# Refining a minibinder against a cyanobacterial lysozyme inhibitor domain

The binder covers a patch of β-strands and adjoining loops, where exposed phenylalanines and an isoleucine sit among charged side chains and accessible backbone groups. This surface belongs to a C-type lysozyme inhibitor domain-containing protein from Cyanophyceae, possibly just one domain of it.

Target: MWSKQKTPALLLLFLLTALWGLPQPPMDATEKIIWKCEAIGRQRAYQVAFEIGQPSVEVVIFAAPNFEPQNQQETLQITIQKSDRFEWVGTGQTARQEPLSLRIFTDNTTKLRIIHNQEVSEGSCFRDVESN

Starting binder, a helical 83-residue design: DESDEEFRRRVERAFRAILADPAKRERLFRQFREGGSQGRAFLAFVLRKELGGSMTLEDYYRLKKLVPRLSKEVRRLVAEEDA

A model of the two together, with the target as the first chain:
């Protein structure tokens, strides 16, 4: 009943709307959750960034208890050795071979604890929904 | 030497500045709608950025002590907007 003229147009409309309305797989098929944390201690400050499911977290170390860009000392990757729904725990060393461990509490507290050369720095984490 | 009251007023000015900027306000409210301690942690972060400059470690701890009360105010404002 819907003859040659209407069937092709309806198919085209379907395809065009489906293509324009759908995101492109697979780049956007997997949601990435990015977390950011900050801790300030007596002598140093730390910024931490990580993605859920990644085997490591990035730690930026500042040589002063603030985040002034000129104090940025080092960026290192800390391999996560324990992870569950409550905490992530990892250890590593700085370029100066100073021991550094971190614990990220991923439950309702969203806390960060860094032990660096036996000094403890505590901070907080949040999910970054916009990178700007 | 800045008193606790002077610091609190500076933090309150930063808080009002965040709320007065539609983009910053919406980002803050979004974090609070996600639940848990997400909003409180984000509020501490954006207040630190808004205060700017070289905060001392003592200033950071003073800020962290004020955040719970300011978080309650944000929750009230979000609830009011969502009503």
């Amino acid at each position: 009943m819907w003859s040659k003229q209407k069937t092709p147009a309806l198919l085209l409309l379907f395809l065009l709307t489906a293509l324009w309305g759908l995101p492109q797989p697979p780049m956007d098929a997997t949601e990435k959750i990015i977390w950011k944390c900050e801790a300030i201690g007596r002598q140093r400050a730390y910024q931490v960034a990580f993605e859920i499911g990644q085997p490591s977290v990035e730690v930026v170390i500042f040589a002063a208890p603030n985040f002034e860009p000129q104090n940025q000392q080092e960026t290192l990757q800390i391999t996560i050795q324990k992870s569950d729904r409550f905490e992530w725990v990892g250890t590593g060393q700085t370029a100066r071979q100073e021991p550094l461990s971190l614990r990220i509490f991923t439950d309702n507290t969203t806390k960060l604890r860094i032990i660096h050369n036996q000094e403890v720095s505590e901070g907080s984490c949040f999910r970054d929904v916009e990178s700007n | 030497d800045e008193s606790d009251e002077e610091f609190r007023r500076r933090v309150e000015r930063a808080f009002r500045a965040i709320l007065a900027d539609p983009a910053k306000r919406e980002r803050l409210f979004r974090q609070f709608r996600e639940g848990g301690s997400q909003g409180r942690a984000f509020l501490a972060f954006v207040l630190r950025k808004e205060l700017g400059g070289s905060m001392t470690l003592e200033d950071y701890y003073r800020l962290k002590k004020l955040v719970p009360r300011l978080s309650k105010e944000v929750r009230r404002l979000v609830a009011e907007e969502d009503a």

The structures and effects on binding are all computed, so treat them as plausible guesses rather than measurements. Each variant is built on the best design so far, the incumbent, and compared with it.

## 1. F42→E

F42, on binder helix 3, rests against target F126. With glutamate there, the variant ranks lower and is dropped. No reliable pose emerges, but a charge is probably a poor partner for the target's nonpolar ring.

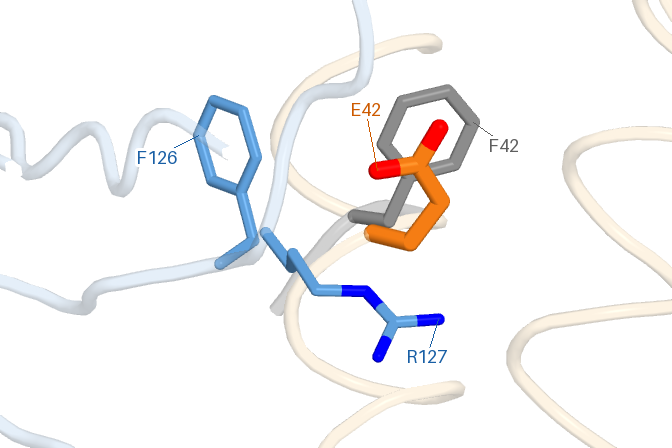
F42→E beside target F126 and R127, with the old side chain gray, the new one orange and target residues blue. Each close-up shows one of several predicted models, with close polar atoms joined by dashes; the text goes by what most predictions agree on, which may be fewer bonds.

## 2. Q38→N

The binder's Q38, on helix 3, lies against target F126 and R127 and hydrogen-bonds to the R127 backbone. Asparagine ranks higher, giving a new incumbent. It keeps those contacts, while the backbone of binder S54 gains a hydrogen bond to target E68. The shorter amide may do the same job with less flexibility to lose.

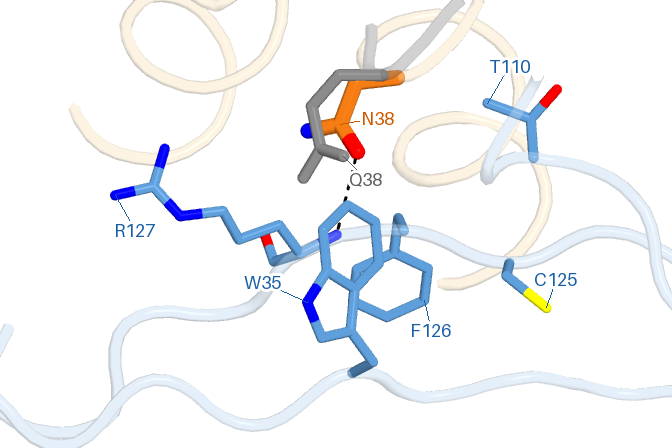
Q38→N among target W35, T110, F126 and R127.

## 3. S37→A and L57→H

In the incumbent, S37 on helix 3 only grazes target N108 and T110, and L57 on helix 4 leans on target I40. The pair ranks higher and is kept. A37 remains peripheral, whereas H57 hydrogen-bonds to the target backbone at I40 and G41 and nestles against G41 and R42. Those bonds are the likelier explanation, though neither change is tested alone.

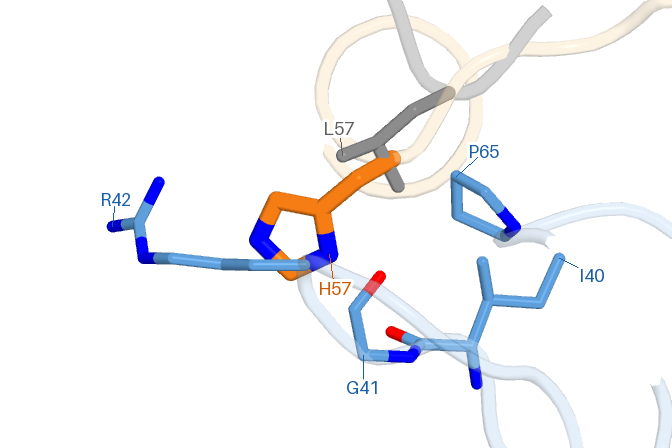
L57→H beside target I40, G41 and R42.

## 4. A41→G and F45→Y

Both positions are on binder helix 3. A41 brushes target T110 and S124 through F126, while F45 contacts target E38 and F126. This variant ranks higher, so both changes carry forward.

The new residues keep the same partners, but binder Y60 gains a hydrogen bond to the target's E38 backbone and packing against its A39 and G123. Together, the changes may let helix 4 settle closer.

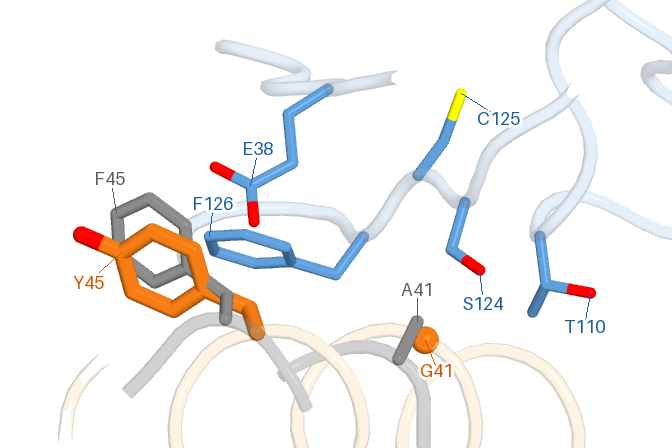
F45→Y and A41→G with target E38, T110, S124 and F126.

## 5. Q31→E and Y45→L

Q31 on binder helix 2 skims target F126 through V129, and binder Y45 covers target E38 and F126. The result ranks lower, and the incumbent stays.

E31 puts a negative charge near target D128, and the salt bridges from binder R27 and E34 to target E130 and R127 disappear. L45 keeps the tyrosine's partners and adds target S124. Repulsion is a plausible cause, although losing the ring may also matter.

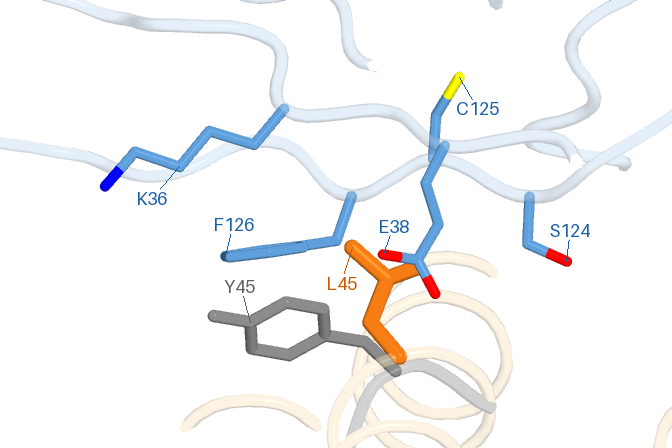
Y45→L near target E38, S124 and F126.

## 6. R48→K

R48 on binder helix 3 forms a salt bridge with target E38 and lies against target I40 and F67. Lysine ranks far lower and is discarded. The salt bridge survives, but the packing goes, as does binder Y60's bond to the target backbone. Charge alone seems insufficient here, and arginine's longer reach and flat guanidinium group probably supply the fit.

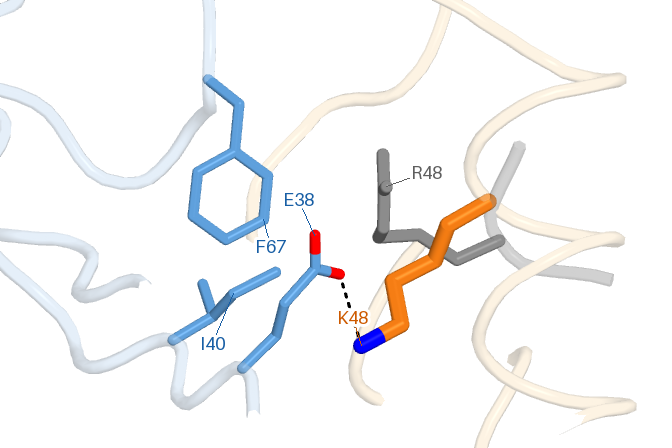
R48→K with target E38, I40 and F67.

## 7. E34→K and Y45→E

Binder E34, on helix 2, pairs with target R127 and touches target V129, while binder Y45 sits against target E38 and F126. The combination ranks far lower and is set aside. There is no dependable pose to inspect. Each change would bring like charges together, at target R127 and E38 respectively, so either could be responsible.

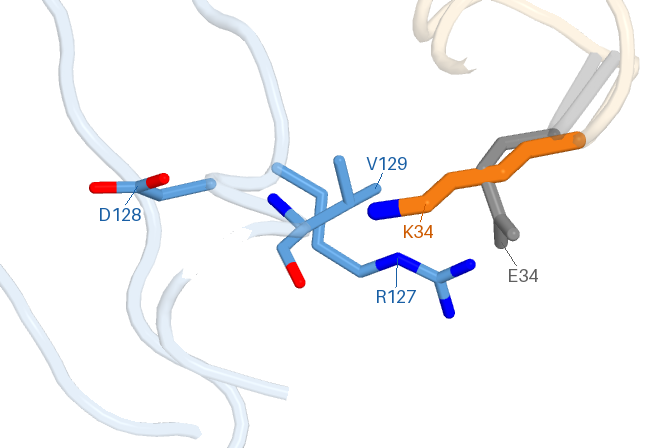
E34→K laid onto the earlier design's pose, near target R127, D128 and V129.

## 8. R48→W

This change replaces the binder arginine that spans target E38, I40 and F67. The variant ranks far lower, so arginine stays. Its placement on the target is uncertain, but tryptophan cannot form the salt bridge, and its rigid bulk presumably fits poorly.

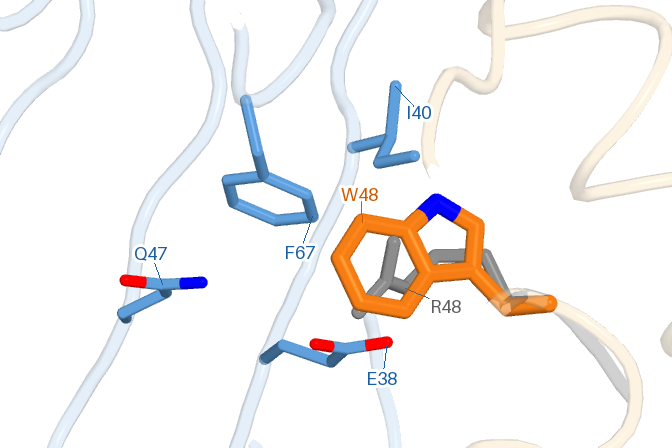
R48→W laid onto the earlier design's pose, among target E38, I40, Q47 and F67.

## 9. F42→Y and H57→R

Binder F42 contacts target F126, and binder H57 bonds to the target's I40 backbone while touching its G41 and R42. Together the changes rank lower, and neither is kept.

Y42 still meets F126, and R57 contacts all three of histidine's partners, bonding to the G41 backbone instead. However, binder Y60 loses some packing, and binder K64 loses its bond to the target's E122 backbone. The longer arginine may displace helix 4, though its effect is not isolated.

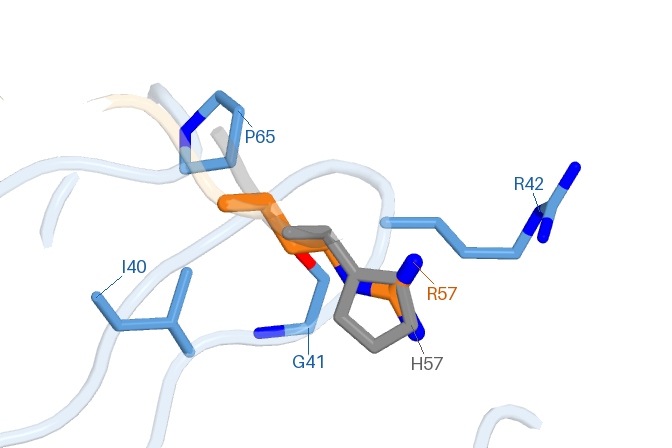
H57→R beside target I40, G41 and R42.

## 10. G53→P

G53, in the binder loop between helices 3 and 4, makes only glancing contact with target N66 and E68. Proline ranks higher and joins the incumbent.

P53 rests on target F67, with backbone-to-backbone hydrogen bonding to F67 and E68. Binder M55 now reaches target I40, although binder R27 loses its salt bridge with target E130. Proline likely stiffens the loop in a shape that matches the target.

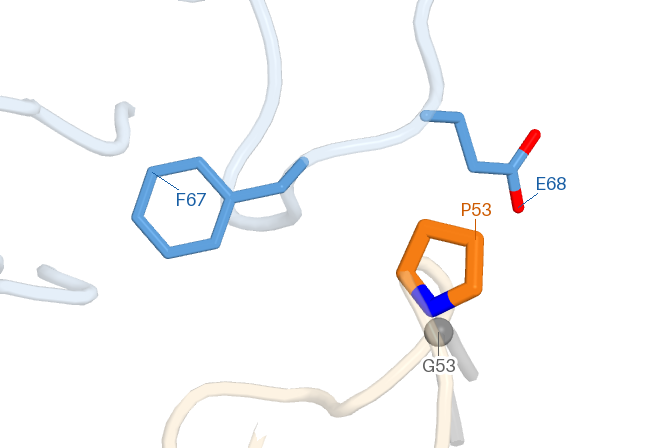
G53→P against target F67 and E68.

## 11. F42→Y and A44→T

On binder helix 3, F42 meets target F126 and A44 scarcely reaches target S124. The variant ranks about level with the incumbent, which stays. Y42 keeps the aromatic contact and T44 settles against S124, while binder Y60 loses touch with target A39. Small gains and losses may cancel.

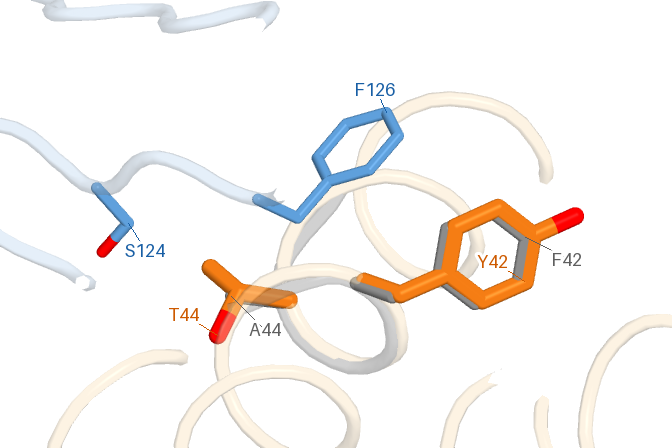
F42→Y and A44→T with target S124 and F126.

## 12. E34→A and S54→G

Binder E34 now hydrogen-bonds through its backbone to target R127 and touches target V129. In the binder loop, S54 rests on target E68. This pair ranks far lower and is rejected.

A34 hardly reaches its neighbors, and G54 has no persistent contact. Binder P53 also loses its bond to target E68, and binder M55 leaves target I40. Trimming both side chains probably loosens two separate parts of the interface.

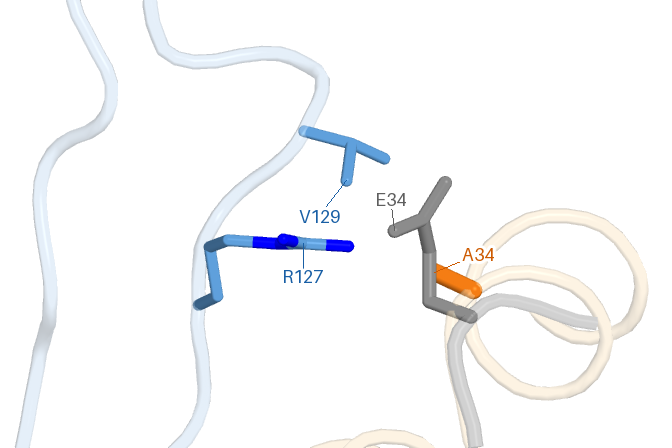
E34→A beside target R127 and V129.

## 13. N38→Q and K64→F

Binder N38 contacts target F126 and R127 and bonds to the latter's backbone. K64, on binder helix 4, bonds to the backbone of target E122. Changing both gives a variant that ranks far lower, leaving the incumbent in place.

Both hydrogen bonds vanish: Q38 lies against target W35, T110 and F126, and F64 against target G123 and S124. The binder loop loses contacts too. The new packing apparently cannot make up for these losses.

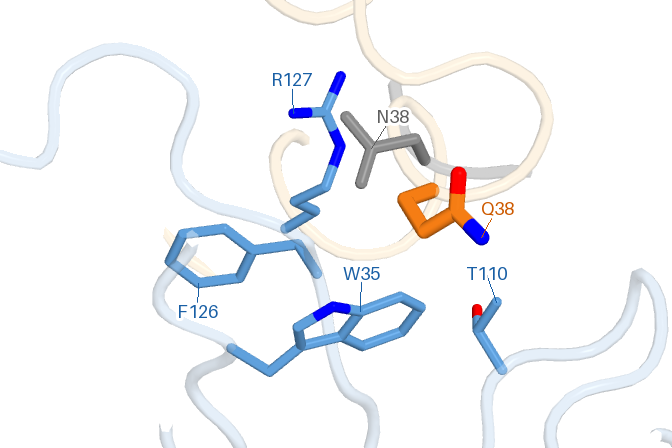
N38→Q among target W35, T110, F126 and R127.

## 14. S54→G

Here the binder serine that touches target E68 is changed alone. Glycine ranks lower and is not adopted. It only brushes target N66 and E68, and may make the loop too flexible. The drop is smaller than in variant 12, suggesting that E34→A adds its own cost there.

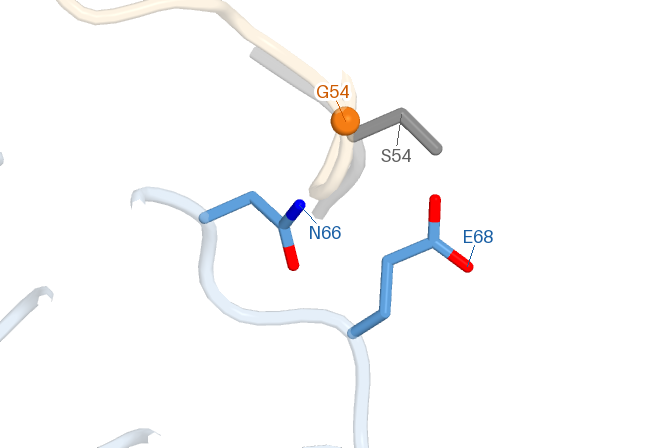
S54→G near target N66 and E68.

## 15. S54→N and K64→Y

Binder S54 sits against target E68, and binder K64 reaches the target's E122 backbone. The variant ranks far lower and goes no further. Neither new residue holds a consistent contact, and binder P53 and M55 lose their grip on target F67 and I40. The larger side chains may fit poorly, but their effects cannot be separated.

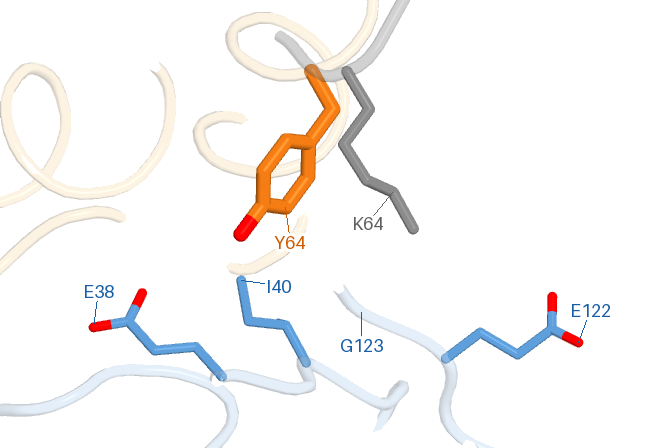
K64→Y with target E38, I40, E122 and G123.

## 16. Y60→R

Y60 on binder helix 4 bonds to the target's E38 backbone and fits against its A39, I40 and G123. With arginine, the design ranks far lower, so tyrosine remains. R60 retains only the I40 contact, and binder M55 and K64 also lose contacts. Tyrosine's ring and hydroxyl probably anchor this whole region.

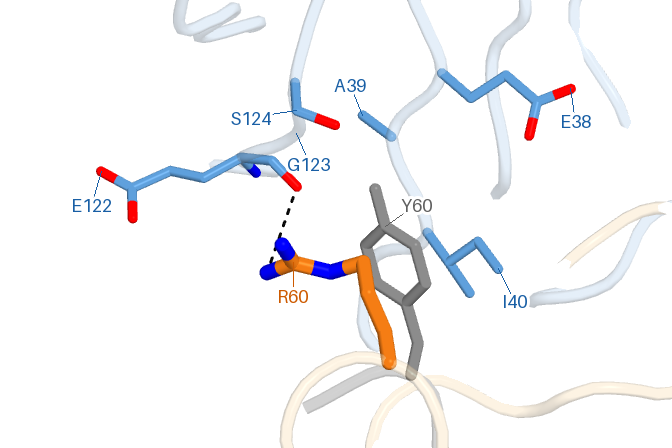
Y60→R among target E38, A39, I40 and G123.

## The resulting design and what the target wants

Variant 10 is the overall best, carrying S37→A, Q38→N, A41→G, F45→Y, G53→P and L57→H. It ranks far higher than the start, and its interface is predicted with confidence.

Final binder: DESDEEFRRRVERAFRAILADPAKRERLFRQFREGGANGRGFLAYVLRKELGPSMTHEDYYRLKKLVPRLSKEVRRLVAEEDA

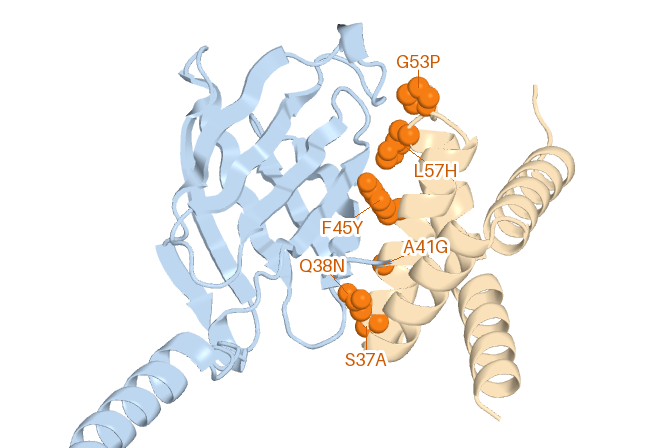
The final complex, with the target pale blue, the binder pale orange and side chains that differ from the start as orange spheres.

The predictions favor aromatic residues at binder positions 42 and 45 around target F126, arginine at 48 to combine charge pairing with packing, and tyrosine at 60 to span the target's strands. They also favor side chains that hydrogen-bond to exposed target backbone, namely the binder's N38, H57 and K64. In the binder loop, proline at 53 and serine at 54 fare best. Glutamate at 34 appears worth keeping, and small residues are accommodated at 37 and 41.

On the binder, the predictions argue against glutamate at 42, glycine at 54, arginine at 60, and either lysine or tryptophan at 48. Paired changes suggest, less firmly, avoiding like charges near target E38, R127 and D128, and keeping backbone hydrogen bonds rather than trading them for bulk.